Designing an antibody Fv against an ABM domain-containing protein

A site that joins helix, loop and strand poses a mixed chemical problem: a binder must cover nonpolar surface while replacing the hydrogen bonds that polar groups lose when water is displaced. The target here, a bacterial ABM domain-containing protein, presents such a site. All structures and all changes in binding described below are computed, and none has been confirmed by experiment.

Target sequence: MAVFAIFTYEVKPGRLNDFMAKLGEAASPKFNSEIMPQSVRLFRNTVPGPDTDSLILVIEYADMAAYGARTAFENQNSEWKQLFSSQPDSPEILRSVQLLTEFTP

Starting Fv: VH: QVQLVQSGAEVKKPGASVKVSCKGSGYTFDDWLNHWVRQAPGQRLEWIGEIISDNGETKYNQKFKGRVTLTVDISASTAYMELSSLRSEDTAVYYCARETLNAFVIKEIWGQGTLVTVSS VL: DVVMTQSPLSLPVTPGEPASISCRSSQSLVKYFGFIPLNWYLQKPGQSPQLLIYGASNRASGVPDRFSGSGSGTDFTLKISRVEAEDVGVYYCMQRKGVTVTFGQGTKVEIK

Binder residues are marked HC (heavy chain) or LC (light chain), and unmarked residues belong to the target. Numbering is sequential along each chain.

1. The first mutant combines HC p.Phe104Ile with LC p.Val30Trp, p.Tyr32Met and p.Phe33Ser. Initially, HC Phe104 lies against Met20, Leu23 and Gly24, LC Val30 meets Gln38, and the two LC aromatics together cover Leu23, Ala27, Met36 and Val40. The predicted grip on the target is greatly loosened, so the starting design is kept. The pose shifts, HC Ile104 and LC Ser33 only graze the target, and a backbone bond to Val40 disappears. New packing by LC Trp30 and LC Met32 apparently cannot replace three aromatic rings.

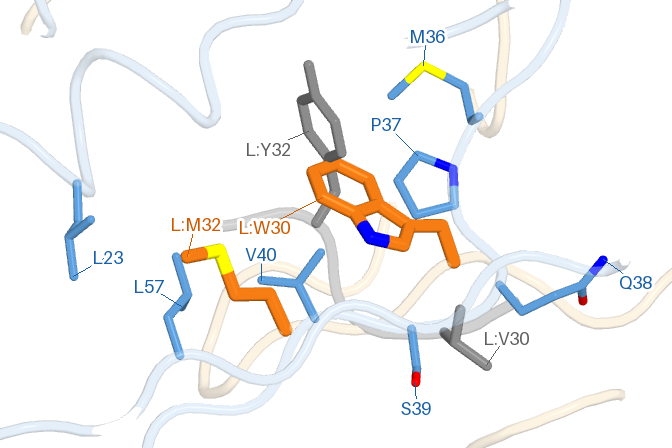
LC p.Val30Trp and p.Tyr32Met near Leu23, Met36 and Val40, with the old binder laid onto the new pose (old side chains gray, new ones orange, target residues blue). These views use one predicted model apiece and draw its polar contacts as dashes; only those that persist from model to model count as bonds in the text.

2. HC p.Ala103Ile changes a residue that touches Ala27 and bonds to the Gly24 backbone, and LC p.Val99Ile one that brushes Ser33. When both are introduced, the modelled complex is tighter, and they are carried forward. HC Ile103 keeps those contacts and adds packing against Gly24, while LC Ile99 reaches Asn32, Ser33 and Glu34. The larger side chains probably fill spare room, such as that over the helical glycine.

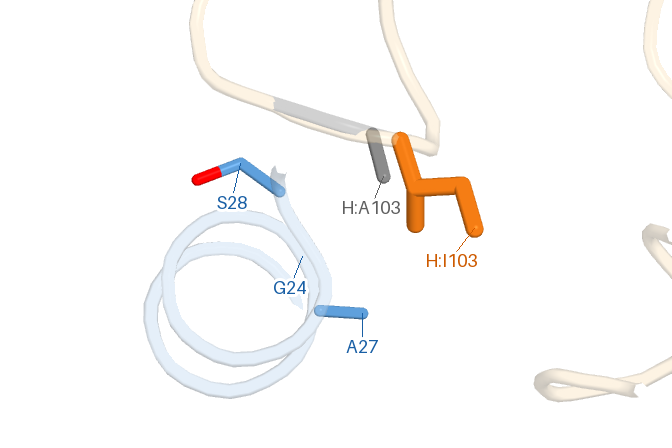
HC p.Ala103Ile beside Gly24, Ala27 and Ser28.

3. HC p.Lys59Arg and p.Leu101Phe alter contacts around Lys30, while LC p.Tyr32His and p.Phe33Arg replace the rings around Val40. Benchmarked against the best design so far, the mutant ranks far lower for predicted binding and is dropped. No reliable pose emerges, although placing arginine's charge among Leu23, Leu42 and Leu57 is a plausible cost.

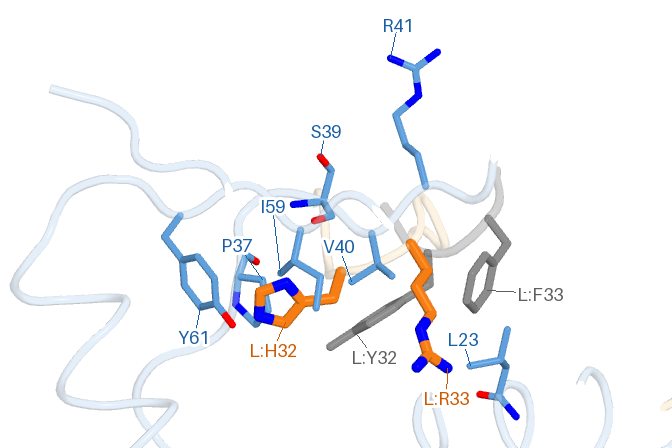
LC p.Phe33Arg and p.Tyr32His near Leu23, Val40 and Arg41, with the mutant laid onto the earlier design's pose.

4. HC p.Asn34Ile, p.Ile52Leu and p.Thr100Ser accompany LC p.Val30Ala. Of the old residues, only HC Ile52 and LC Val30 steadily touch the target, at Lys30 and Pro37 respectively. Given these mutations, the mutant is expected to surpass the best design so far in binding, and all are retained. HC Leu52 stays on Lys30, LC Ala30 meets Gln38, and LC Tyr32 leaves Ala27 for Pro37 and Ser39, bonding to the Pro37 backbone. The smaller alanine may let its loop settle against the strand, but its contribution is not isolated.

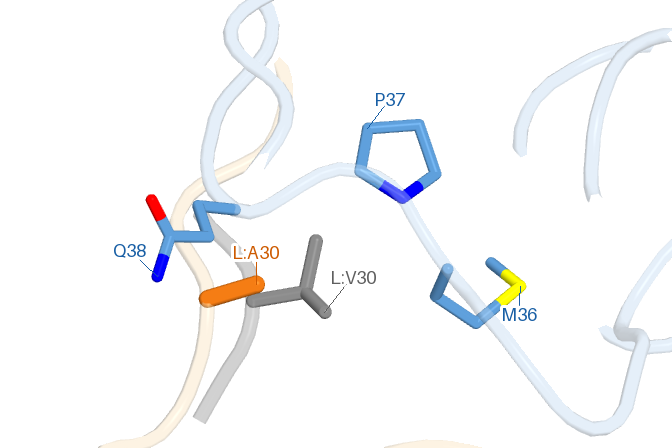
LC p.Val30Ala beside Met36, Pro37 and Gln38.

5. LC p.Pro37Leu and p.Ala56Gly affect residues with no persistent target contact. Predicted binding rises, and the pair is adopted. Neither new residue engages the target, although a backbone hydrogen bond appears between HC Leu101 and Ser28. The contacts offer no direct explanation; altered loop flexibility is one possibility.

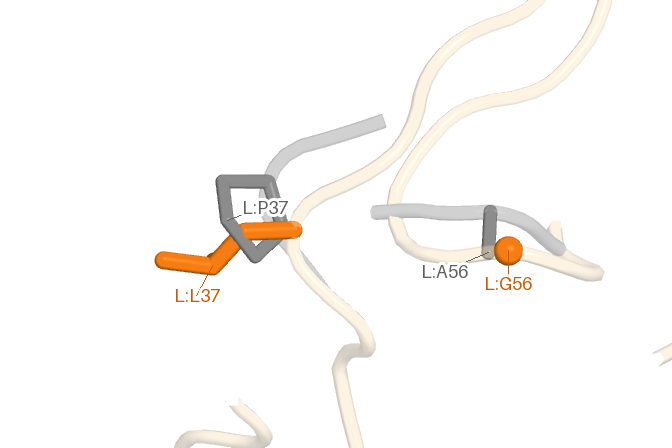
LC p.Pro37Leu and p.Ala56Gly, with no target residue close enough to draw.

6. HC p.Leu101Ser and p.Ile103Asn replace side chains resting on Lys30 and on Gly24 and Ala27, respectively. Checked in silico, the pair looks like a large downgrade and is set aside. HC Ser101 keeps the bond to Ser28 but leaves Lys30, and HC Asn103 loses the Gly24 bond and only skims the helix. Polar groups seem poor substitutes for hydrocarbon packing here.

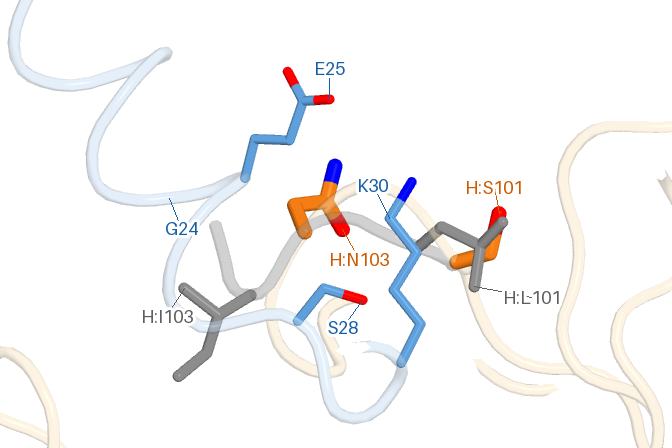
HC p.Ile103Asn and p.Leu101Ser near Gly24, Ser28 and Lys30, with the old binder laid onto the new pose.

7. The binder is altered by HC p.Asn102Met and LC p.Lys31Phe. HC Asn102 hydrogen-bonds to the Ala21 backbone, and LC Lys31 pairs its backbone with those of Gln38 and Val40. The predicted grip is much loosened, and neither mutation is kept. Without a trustworthy pose the cause is uncertain, though bulky nonpolar groups could disturb both hydrogen-bonding sites.

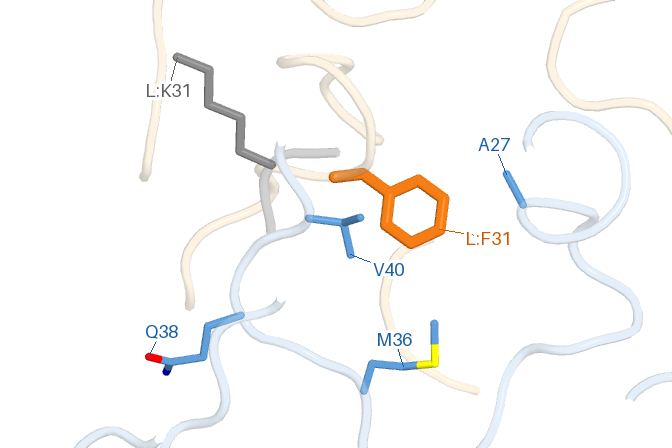
LC p.Lys31Phe near Ala27, Met36, Gln38 and Val40.

8. HC p.Ile103Glu changes the residue covering Gly24 and Ala27, and LC p.Gly34Phe one with no stable contact. When they are introduced, the computed complex is far weaker, and the mutant is discarded. LC Phe34 reaches Met20 and Leu23, but HC Glu103 loses the Gly24 bond and most of the packing. A carboxylate is probably costly to desolvate against this uncharged patch.

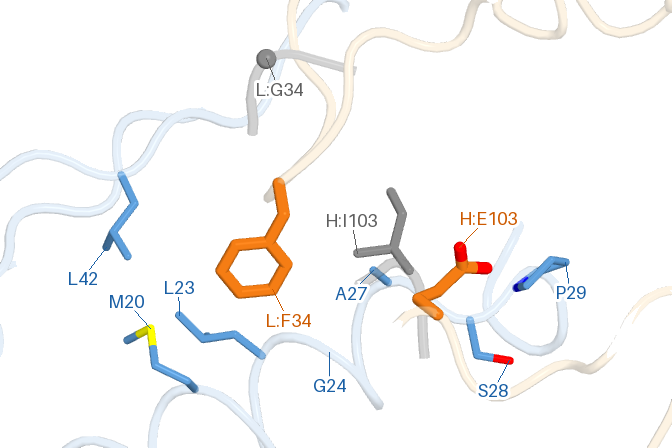
HC p.Ile103Glu and LC p.Gly34Phe near Met20, Leu23, Gly24 and Ala27.

9. LC p.Lys31His and p.Arg96Met replace the lysine paired with the strand and the arginine lying against Pro29. Compared with the best design so far, this mutant ranks much lower for predicted binding and is not retained. LC His31 bonds to the Ala27 backbone and LC Met96 makes a backbone bond with Asn32. These links apparently fail to repay the lost strand pairing and proline contact.

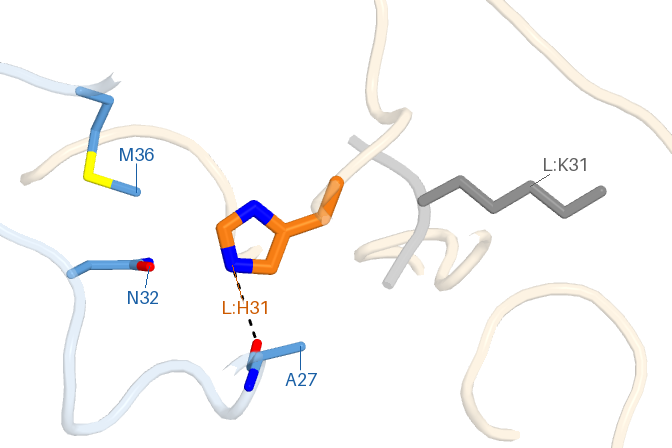
LC p.Lys31His near Ala27, Asn32 and Met36, with the old binder laid onto the new pose.

10. LC p.Arg96Ser shortens the partner of Pro29, and LC p.Lys97Asn changes a residue that grazes Gln38. The mutant is expected to fall far short of the best design so far in binding, and is dropped. LC Ser96 has no lasting contact, LC Asn97 brushes Met36, and HC Lys59 loses its bond to Pro29. Serine is probably too short to cover the proline ring.

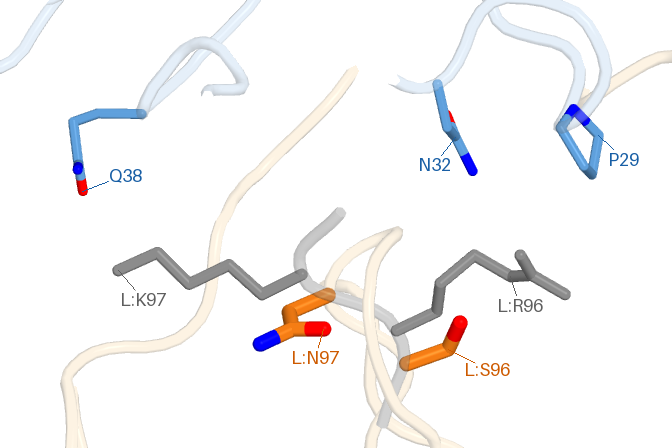
LC p.Arg96Ser and p.Lys97Asn near Pro29, Asn32 and Gln38.

11. HC p.Asp30Thr, p.Trp32Tyr and p.Asn102Thr join LC p.Leu29Val. The first two sites lack steady contacts; HC Asn102 engages Ala21 and Gly24, and LC Leu29 makes a backbone bond with Gln38. Predicted binding stays about level, so the best design so far stands. HC Thr102 still touches Gly24 and LC Val29 keeps its bond. The Ala21 bond is lost, which suggests that it is dispensable in this combination.

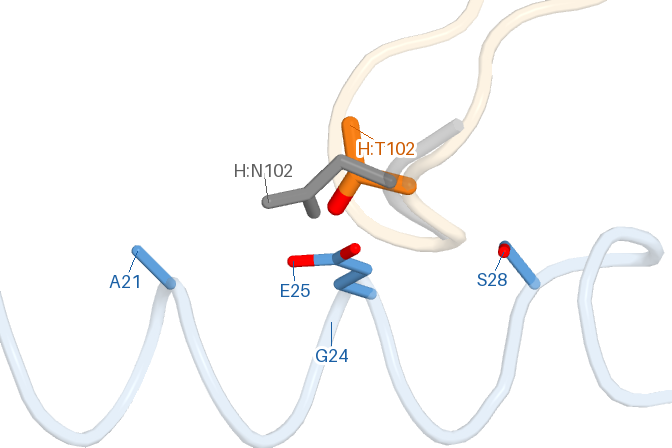
HC p.Asn102Thr beside Ala21, Gly24, Glu25 and Ser28.

12. HC p.Ile103Glu is now paired with LC p.Leu29Val, at the contacts with Gly24 and Ala27 and with Gln38, respectively. Checked in silico, this looks like a downgrade and is not adopted. LC Val29 again keeps its bond, whereas HC Glu103 and HC Asn102 lose their hold on the helix. Since the valine is tolerated in mutant 11, the glutamate is the likelier cause.

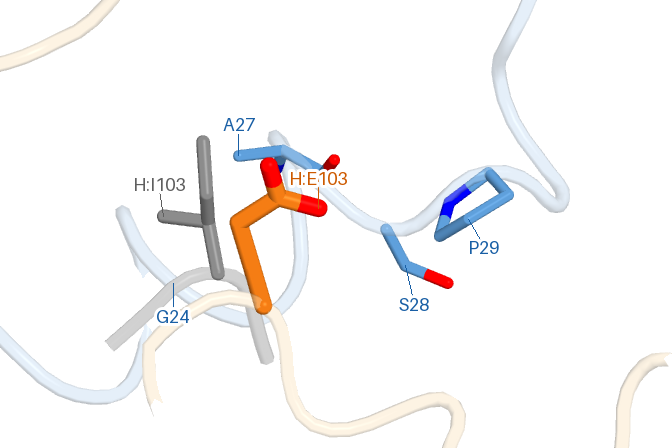
HC p.Ile103Glu near Gly24, Ala27, Ser28 and Pro29.

13. The binder is altered by HC p.Asn102Gln, at the contact with Ala21 and Gly24, and LC p.Arg96Ile, at the contact with Pro29. Its modelled grip is sharply loosened, and both mutations are discarded. HC Gln102 retains only the Gly24 packing, and LC Ile96 merely brushes Asn32. Because mutant 11 tolerates losing the Ala21 bond, suspicion falls on the arginine's removal, though glutamine's length may also matter.

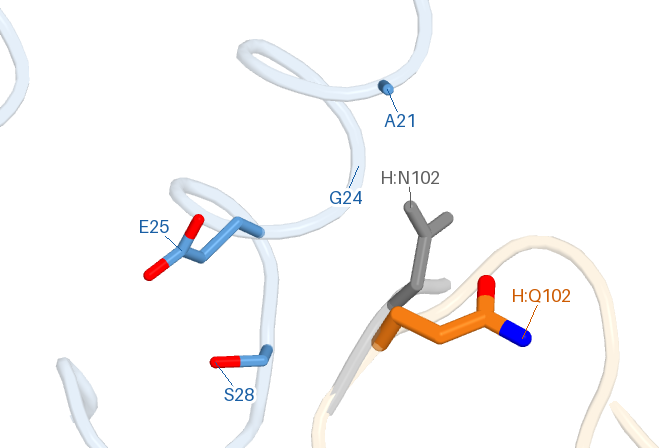
HC p.Asn102Gln beside Ala21, Gly24, Glu25 and Ser28.

14. LC p.Leu29Gln, p.Tyr32Asp, p.Arg96Ser and p.Gly98Arg replace residues contacting, in order, Gln38, the stretch from Met36 to Val40, Pro29 and Asn32. With these introduced, the predicted complex is much weaker, and none is kept. LC Gln29 and LC Ser96 disengage, while LC Asp32 and LC Arg98 make only glancing contacts. Lost packing and lost hydrogen bonds probably act together.

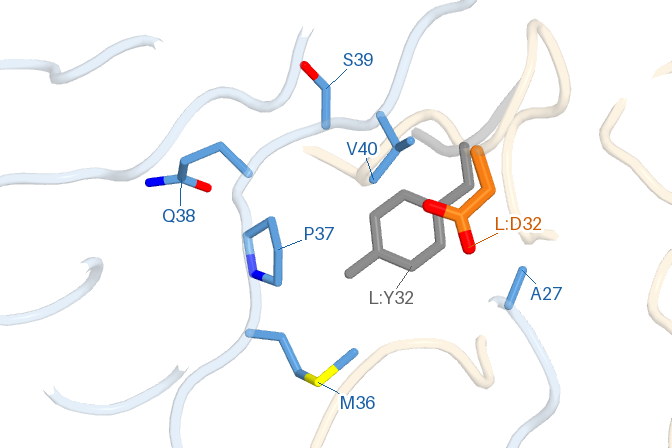
LC p.Tyr32Asp near Met36, Pro37, Ser39 and Val40.

15. LC p.Leu29Ile accompanies three reversions: HC p.Ser100Thr, LC p.Gly56Ala and LC p.Ile99Val. Beforehand, LC Leu29 bonds to Gln38, LC Ile99 touches Ser33 and Glu34, and the others make no steady contact. Benchmarked against the best design so far, the mutant ranks lower for predicted binding and is set aside. LC Ile29 lacks the Gln38 bond, and LC Val99 trades Glu34 for Asn32. Either change could contribute, as could indirect effects of the other reversions.

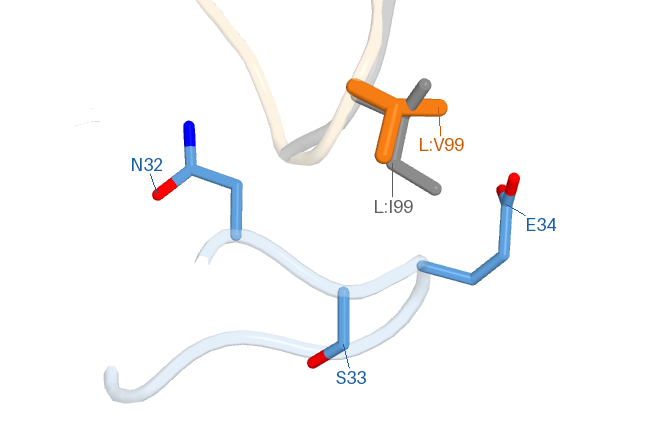
LC p.Ile99Val beside Asn32, Ser33 and Glu34.

The best design overall is mutant 5, which has a confidently modelled interface and is predicted to bind far better than the starting Fv. It carries HC p.Asn34Ile, p.Ile52Leu, p.Thr100Ser and p.Ala103Ile, with LC p.Val30Ala, p.Pro37Leu, p.Ala56Gly and p.Val99Ile.

Final Fv: VH: QVQLVQSGAEVKKPGASVKVSCKGSGYTFDDWLIHWVRQAPGQRLEWIGEILSDNGETKYNQKFKGRVTLTVDISASTAYMELSSLRSEDTAVYYCARESLNIFVIKEIWGQGTLVTVSS VL: DVVMTQSPLSLPVTPGEPASISCRSSQSLAKYFGFILLNWYLQKPGQSPQLLIYGGSNRASGVPDRFSGSGSGTDFTLKISRVEAEDVGVYYCMQRKGITVTFGQGTKVEIK

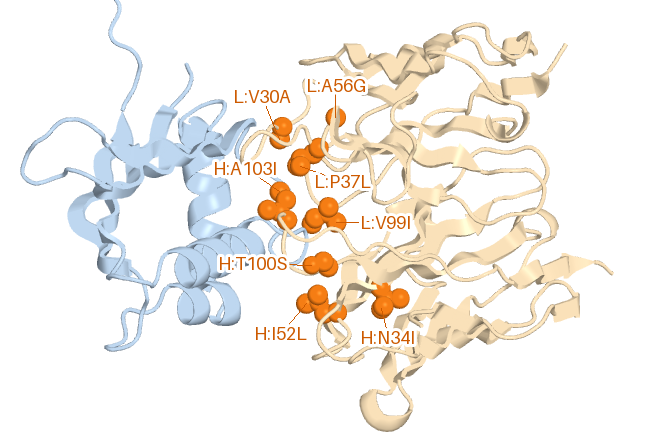
The final complex, with the target pale blue, the binder pale orange and side chains that differ from the start as orange spheres.

Against this target, the predictions favor nonpolar packing supported by backbone hydrogen bonds. On the helix from Met20 to Ala27, they favor an aliphatic HC Ile103 and an aromatic HC Phe104, beside a compact polar residue, asparagine or threonine, at HC 102. Along the strand, they favor the backbone pairing of LC Lys31 and the rings of LC Tyr32 and LC Phe33 around Val40, perhaps helped by a small residue at LC 30. On the intervening loop, they favor LC Arg96 against Pro29, HC Leu101 against Lys30 and LC Ile99 against Ser33 and Glu34.

They disfavor polar or acidic residues at HC 103, removal of the interface aromatics, ring side chains at LC 31 and replacement of LC Arg96. Every mutant combines several mutations, so these preferences are inferences, best supported at HC 103 and LC 96, where the pattern recurs across different combinations.